# Shaping a minibinder for heat shock protein 15

The target was heat shock protein 15, a ribosome-associated protein from Gammaproteobacteria. Its binding site combined a helix near the N terminus, neighbouring loops and a proline-rich stretch leading toward the C-terminal helix.

Target sequence: MNEVRLDKWLWAARFFKTRSLAQAAVKGGKVVLNGQRKPKPSKTVAQGDELIITQAHRKVTVSVQALSDKRGNAEMAQTLYSLKDEQLNQKAPPPGMALAGHREKGKGRPTKKERRELERFKA

Starting minibinder, 66 residues: GPEEYSKFPLEEMSDREMVALYRRERRRARRRVREEGLPPEYVDWILAYLFGPDADVLAILAERHQ

Computed backbone of the complex, before any changes:
């Protein structure tokens, strides 16, 4: 295997939970391949390629170490890349935000409110 | 450190289910923000809390799902 699709590799490496999310991320400009912004999801990657991946909470720069067209466990996924840089995107909550206090109180088990929201999802 | 996880089992859902869920929760978050007089940024905070690292990508997926 000398190359694999970018969207499939991102999914196999566990940067995105589904292939559809990986494809959407690439199409939406969340992945830069060797300096190319908005590569097509079908574009292939090879060993040594550099990716800049923007997620909701972080921006990472990785080098492709190995190729896979299958999604293994987290340990196998980590063997597919080398982390070169990581920038955490943590912002303070906006002033006046009531939920900031809820996050400090609600660590751990889901609250009564969160359970209601999860049940709505099943409905 | 903070847990970066979705409150929902996204790996077990179809695209249509993920989009429907995201749209429903966004609508609920927007309504809460209006009703409670919260800053507009609060919508993004609620969605990041619910969907974790996938929140931005789910927004993209939902816009492309007509």
């Amino acid at each position: 295997m000398n190359e694999v699709r970018l969207d499939k590799w991102l999914w196999a490496a566990r940067f995105f939970k589904t292939r559809s999310l990986a494809q959407a991320a690439v199409k939406g400009g969340k992945v830069v391949l060797n300096g190319q912004r908005k590569p097509k999801p079908s574009k292939t990657v090879a060993q040594g390629d550099e990716l800049i991946i923007t997620q909701a909470h972080r921006k990472v720069t990785v080098s492709v170490q190995a190729l896979s067209d299958k999604r293994g466990n987290a340990e196998m996924a980590q063997t597919l890349y080398s982390l070169k840089d990581e920038q955490l995107n943590q912002k303070a909550p906006p002033p006046g935000m009531a939920l900031a206090g809820h996050r400090e109180k609600g660590k751990g088990r889901p609250t009564k409110k969160e359970r209601r929201e999860l049940e709505r999802f099943k409905a | 450190g903070p847990e970066e996880y979705s409150k929902f089992p996204l790996e077990e859902m179809s695209d249509r289910e993920m989009v429907a869920l995201y749209r429903r929760e966004r609508r609920r978050a927007r309504r809460r923000v209006r009703e409670e007089g919260l800053p507009p940024e609060y919508v993004d905070w609620i969605l990041a809390y619910l969907f974790g690292p996938d929140a931005d990508v789910l927004a993209i997926l939902a816009e492309r799902h007509q």

Binder helices 1 and 3 met the target around S20, L21 and A24, while helix 2 lay against the target's P93, P94 and M97. All structures were modelled, and effects on binding were predicted from those models rather than measured. Each mutant was made from, and compared with, the best design so far.

## Along the target helix that carries S20

The first mutant combined D to F at position 15 with D to N at position 54, and was predicted to bind far more weakly. Binder D15 had hydrogen-bonded to target S20, while D54 only grazed target K17 and L21. The mutant could not be placed reliably. Phenylalanine cannot supply that hydrogen bond, which may have contributed.

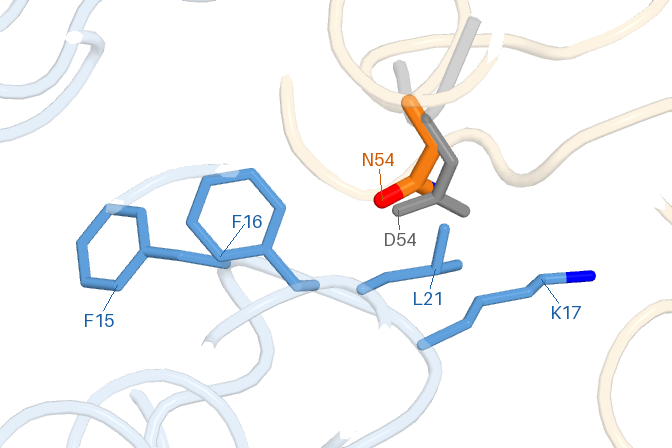
D to N at binder position 54, with the old side chain gray, the new one orange and target F15, F16, K17 and L21 blue. In every panel, a dashed line is a polar contact in that particular model; some don't hold up in repeat predictions, and the text doesn't count them.

L to V at position 61 left predicted binding about the same. The leucine had rested on target A24, which the shorter valine scarcely reached. The binder shifted, losing its D56 salt bridge to target K30 and some I60 packing, but its L10 met target K17, perhaps compensating. The starting design was kept.

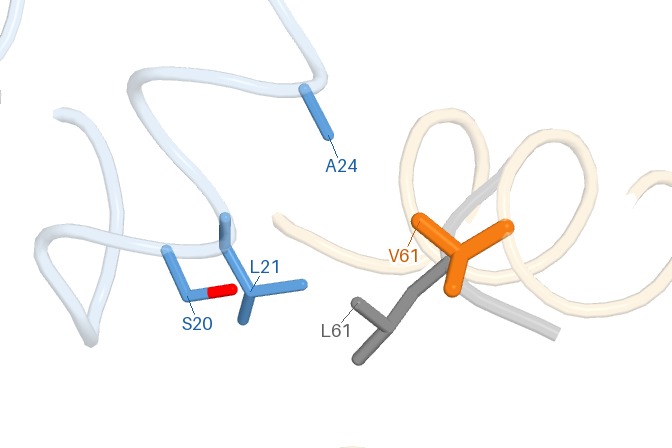
L to V at binder position 61, beside target S20, L21 and A24.

R to H at position 24 with D to E at position 56 gave a poorer predicted binder. Binder H24 gained a contact with target F121, and E56 preserved the salt bridge to target K30. The binder's N-terminal loop picked up contacts while its I60 left target G28. These exchanges did not clearly explain the decline.

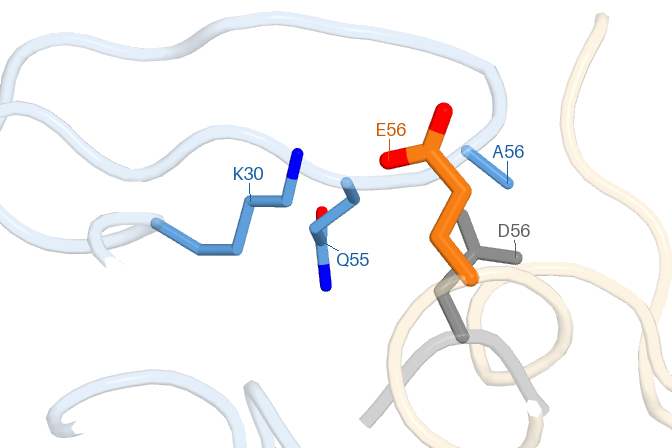
D to E at binder position 56, near target K30, Q55 and A56.

## The proline-rich stretch and the surface around target L21

W to Y at position 45, together with P to E at position 53, came out ahead in the prediction. Tyrosine covered target P93, P94 and M97 as tryptophan had; aromatic rings generally sit well against prolines. Binder E53 stayed against target H57 without proline's backbone hydrogen bond to target A56. Binder D54 settled onto target K17, possibly because removing proline freed the adjoining loop. Both substitutions were carried forward, their separate effects unknown.

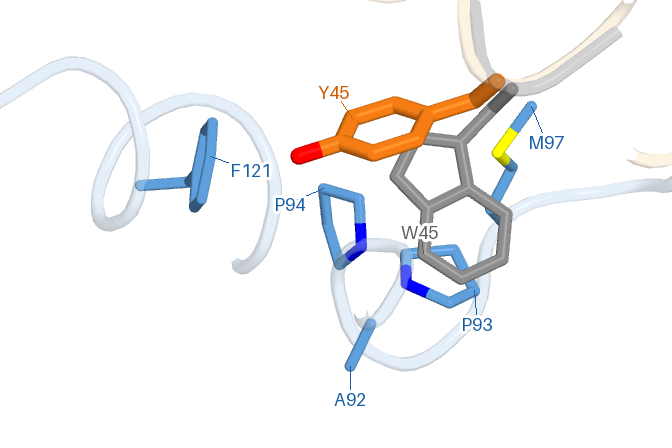
W to Y at binder position 45, with the old binder overlaid on the new pose near target P93, P94 and M97.

For I to L at position 46 plus V to Y at position 57, the predicted effect was negative. Binder L46 reached target F121. Valine had fitted against target F16, L21 and A25; tyrosine exchanged L21 for K30 and hydrogen-bonded to the target's T54 backbone. Binder Y45, I60 and L61 lost contacts, suggesting that the larger ring displaced the binder.

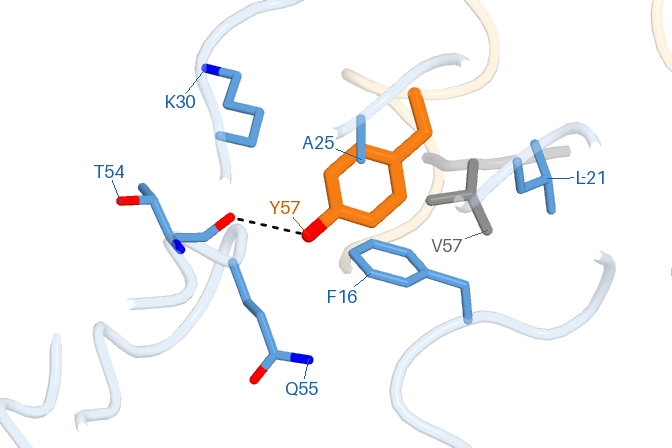
V to Y at binder position 57, among target F16, L21, A25, K30 and T54.

D to H at position 15 was expected to hurt greatly. Aspartate had hydrogen-bonded to target S20, whereas the histidine mutant found no dependable placement. Here one substitution sufficed, and both histidine and the earlier phenylalanine fitted the idea that this spot prefers a small, negatively charged acceptor to a ring.

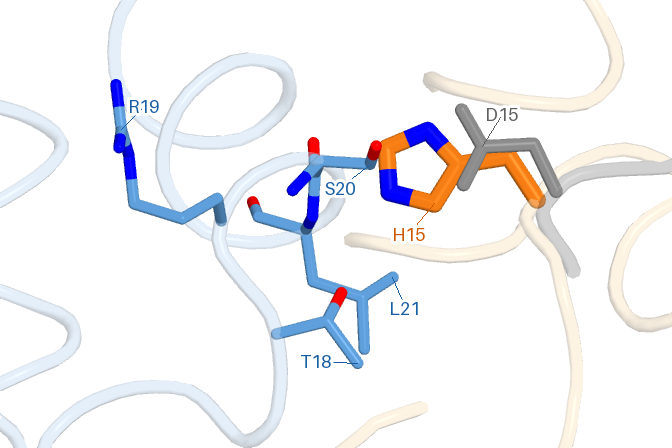
D to H at binder position 15, overlaid on the earlier design's pose beside target T18, R19, S20 and L21.

With Y to E at position 49 and I to V at position 60, the mutant came out far behind in the prediction. Tyrosine had spanned target L99, G101 and H102, but glutamate retained only H102. Valine kept target A24 and G28 while losing K30. Reduced packing may have outweighed new hydrogen bonds from binder E53 to target A56 and H57.

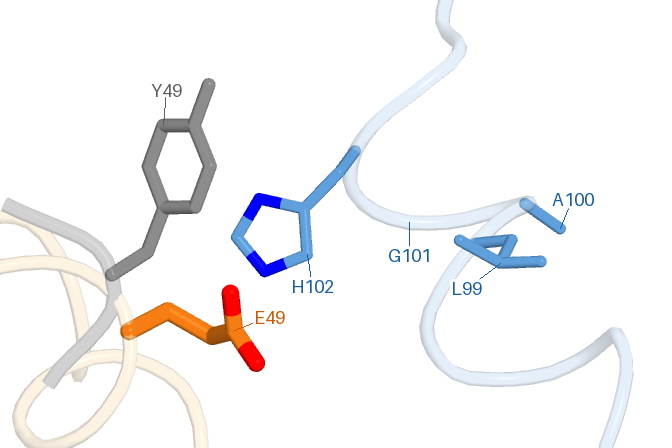
Y to E at binder position 49, alongside target L99, A100, G101 and H102.

E to Q at position 11 and L to A at position 58 made a much poorer predicted binder, with no trustworthy bound arrangement. Binder E11 had touched target K17 and formed a salt bridge with target R71, while L58 had leaned on target L21. Removing the charge, trimming the hydrophobic side chain, or both could have been responsible.

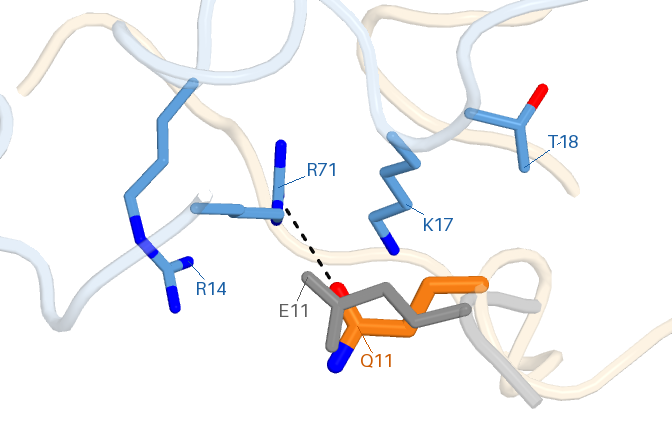
E to Q at binder position 11, near target R14, K17, T18 and R71.

Pairing M to F at position 18 with Y to F at position 42 had a strongly negative predicted effect. Binder M18 had contacted target L21, and Y42 had lain against target P94, M97 and L118. The mutant's placement was uncertain, so crowding by a rigid ring at 18 and loss of the hydroxyl at 42 both remained possible causes.

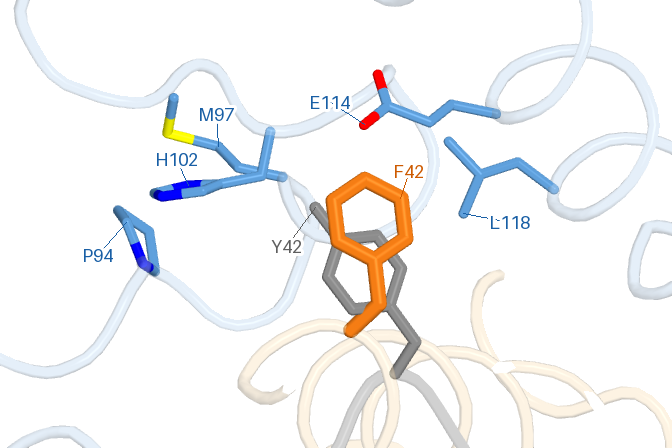
Y to F at binder position 42, with target P94, M97 and L118.

## Toward the target's C-terminal helix

R to K at position 32 with Y to Q at position 49 made little difference to predicted binding and was not kept. Arginine had touched target A100; lysine instead formed a salt bridge with target E117. Glutamine gave up tyrosine's contacts, while binder E53 gained hydrogen bonds to the target backbone. The ring at 49 thus seemed dispensable, at least with these gains.

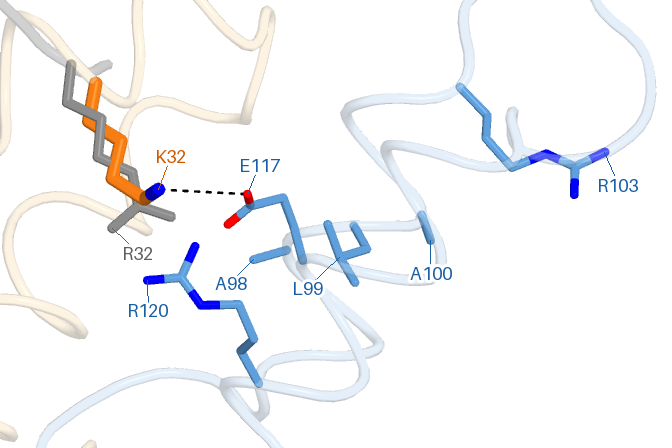
R to K at binder position 32, near target A100, E117 and R120.

The mutant carrying K to I at position 7 and I to T at position 46 was predicted to bind more weakly. Binder K7 had rested against target H102, but I7 found no consistent partner. Position 46 only brushed target M97 either way, so any cost of the polar threonine may have arisen within the binder's own fold.

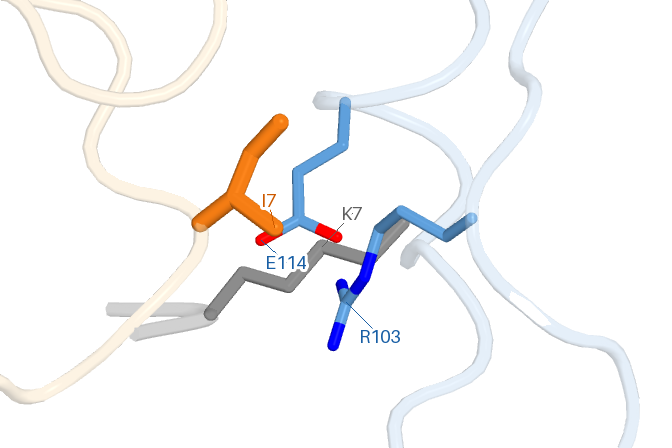
K to I at binder position 7, with the old binder overlaid on the new pose near target R103 and E114.

E to L at position 41 plus Y to F at position 45 was expected to hurt. Leucine reached target L118 and K122, where glutamate had made no lasting contact. Phenylalanine kept target P93 and M97, lost P94 and added L118 and F121. Despite the extra hydrophobic contact the design fell back, for reasons the contacts left unclear.

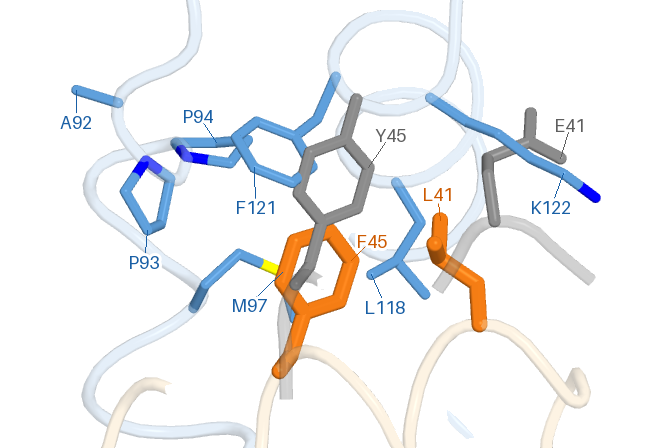
E to L at binder position 41 and Y to F at position 45, with target P93, P94, M97, L118, F121 and K122.

## The rim and centre of the interface

R to L at position 64 was predicted to bind more tightly. Arginine had placed its positive charge close to target K27, also positive. Leucine instead nestled against target A24 and K27, probably relieving repulsion while using the hydrocarbon part of the lysine side chain. This lone substitution joined the best design so far.

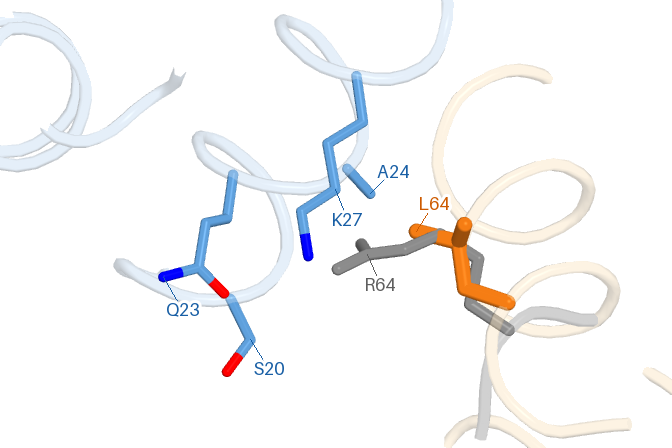
R to L at binder position 64, beside target Q23, A24 and K27.

M to F at position 18, now with D to Y at position 54, came out far behind in the prediction. Binder D54 had by then formed a salt bridge with target K17, which tyrosine could not replace, and M18 still lay on target L21. No reliable complex emerged. Both mutants containing F18 fared this way, casting suspicion on it without isolating it.

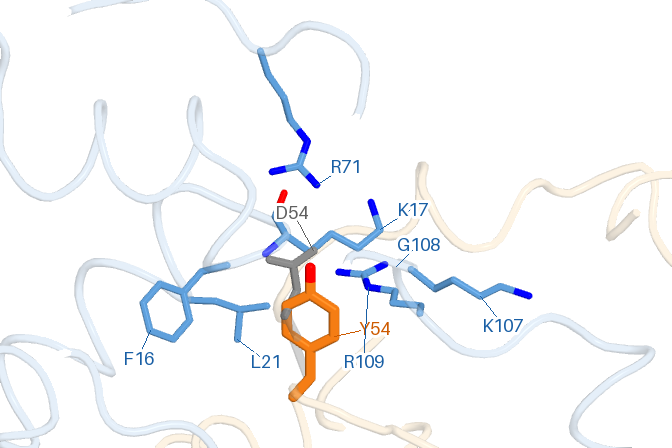
D to Y at binder position 54, near target F16, K17, L21 and R71.

For R to K at position 24 with R to F at position 32, the predicted effect was roughly neutral. Position 24 still had no stable target partner. Binder R32 had skimmed target L118, whereas F32 lay against target E117, R120 and F121, and binder R28 and A29 also met F121. These additions brought no evident benefit, and the mutant was set aside.

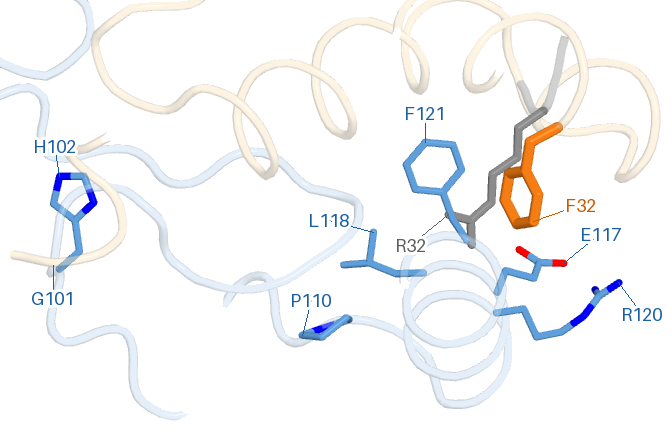
R to F at binder position 32, with target E117, L118, R120 and F121.

L to I at position 50 with V to A at position 57 produced a better predicted binder. Neither residue at 50 consistently touched the target. Alanine retained target F16 and L21 but gave up A25. Binder E53 and D54 gained hydrogen bonds to the backbones of target H57 and K17, respectively, and Y45 traded target P94 for A92. A smaller residue at 57 may have let helix 3 seat better, consistent with the earlier tyrosine result, although I50 could also have contributed. Both substitutions were kept.

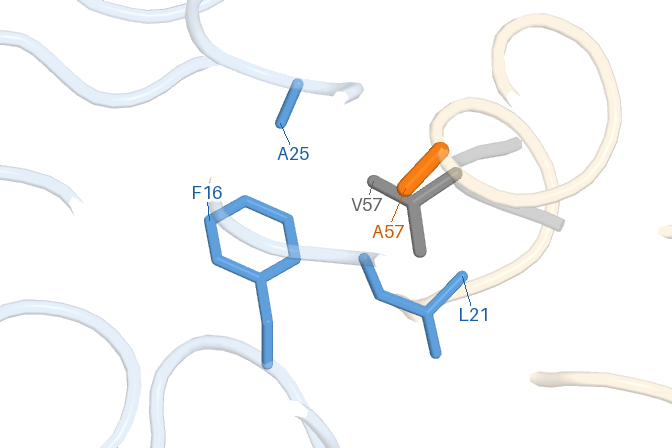
V to A at binder position 57, facing target F16, L21 and A25.

## The interface as a whole

The best design overall was predicted to bind far more tightly than the start, and its interface was modelled with confidence. Its new residues were Y45, I50, E53, A57 and L64.

Final sequence: GPEEYSKFPLEEMSDREMVALYRRERRRARRRVREEGLPPEYVDYILAYIFGEDADALAILAELHQ

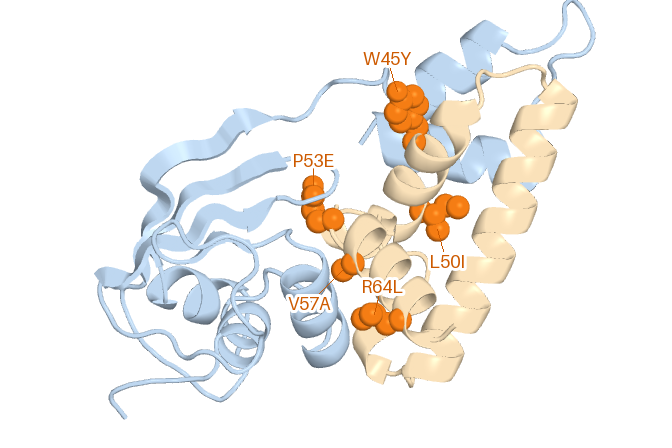
The final complex, with the target pale blue, the binder pale orange and side chains that differ from the start as orange spheres.

The predictions favored a hydrophobic face on binder helix 3: A57 and L58 at target L21, then I60, L61 and L64 around target A24. Single substitutions gave the clearest preferences, namely aspartate at binder position 15 to hydrogen-bond with target S20, and leucine at 64 beside target K27. Position 61 tolerated valine.

Paired substitutions more tentatively favored a small side chain at binder position 57, flexible methionine at 18, tyrosine at 45 by the proline-rich stretch, glutamate at 53 by target H57, and acidic residues at 11 and 54 near target K17. The predictions argued against rings at binder positions 15, 18, 54 and 57, shorter side chains at 58 and 60, and positive charge at 64. Extra packing on the target's C-terminal helix never accompanied an improved mutant, so they favored attending first to fit and charge along target F16 to K30.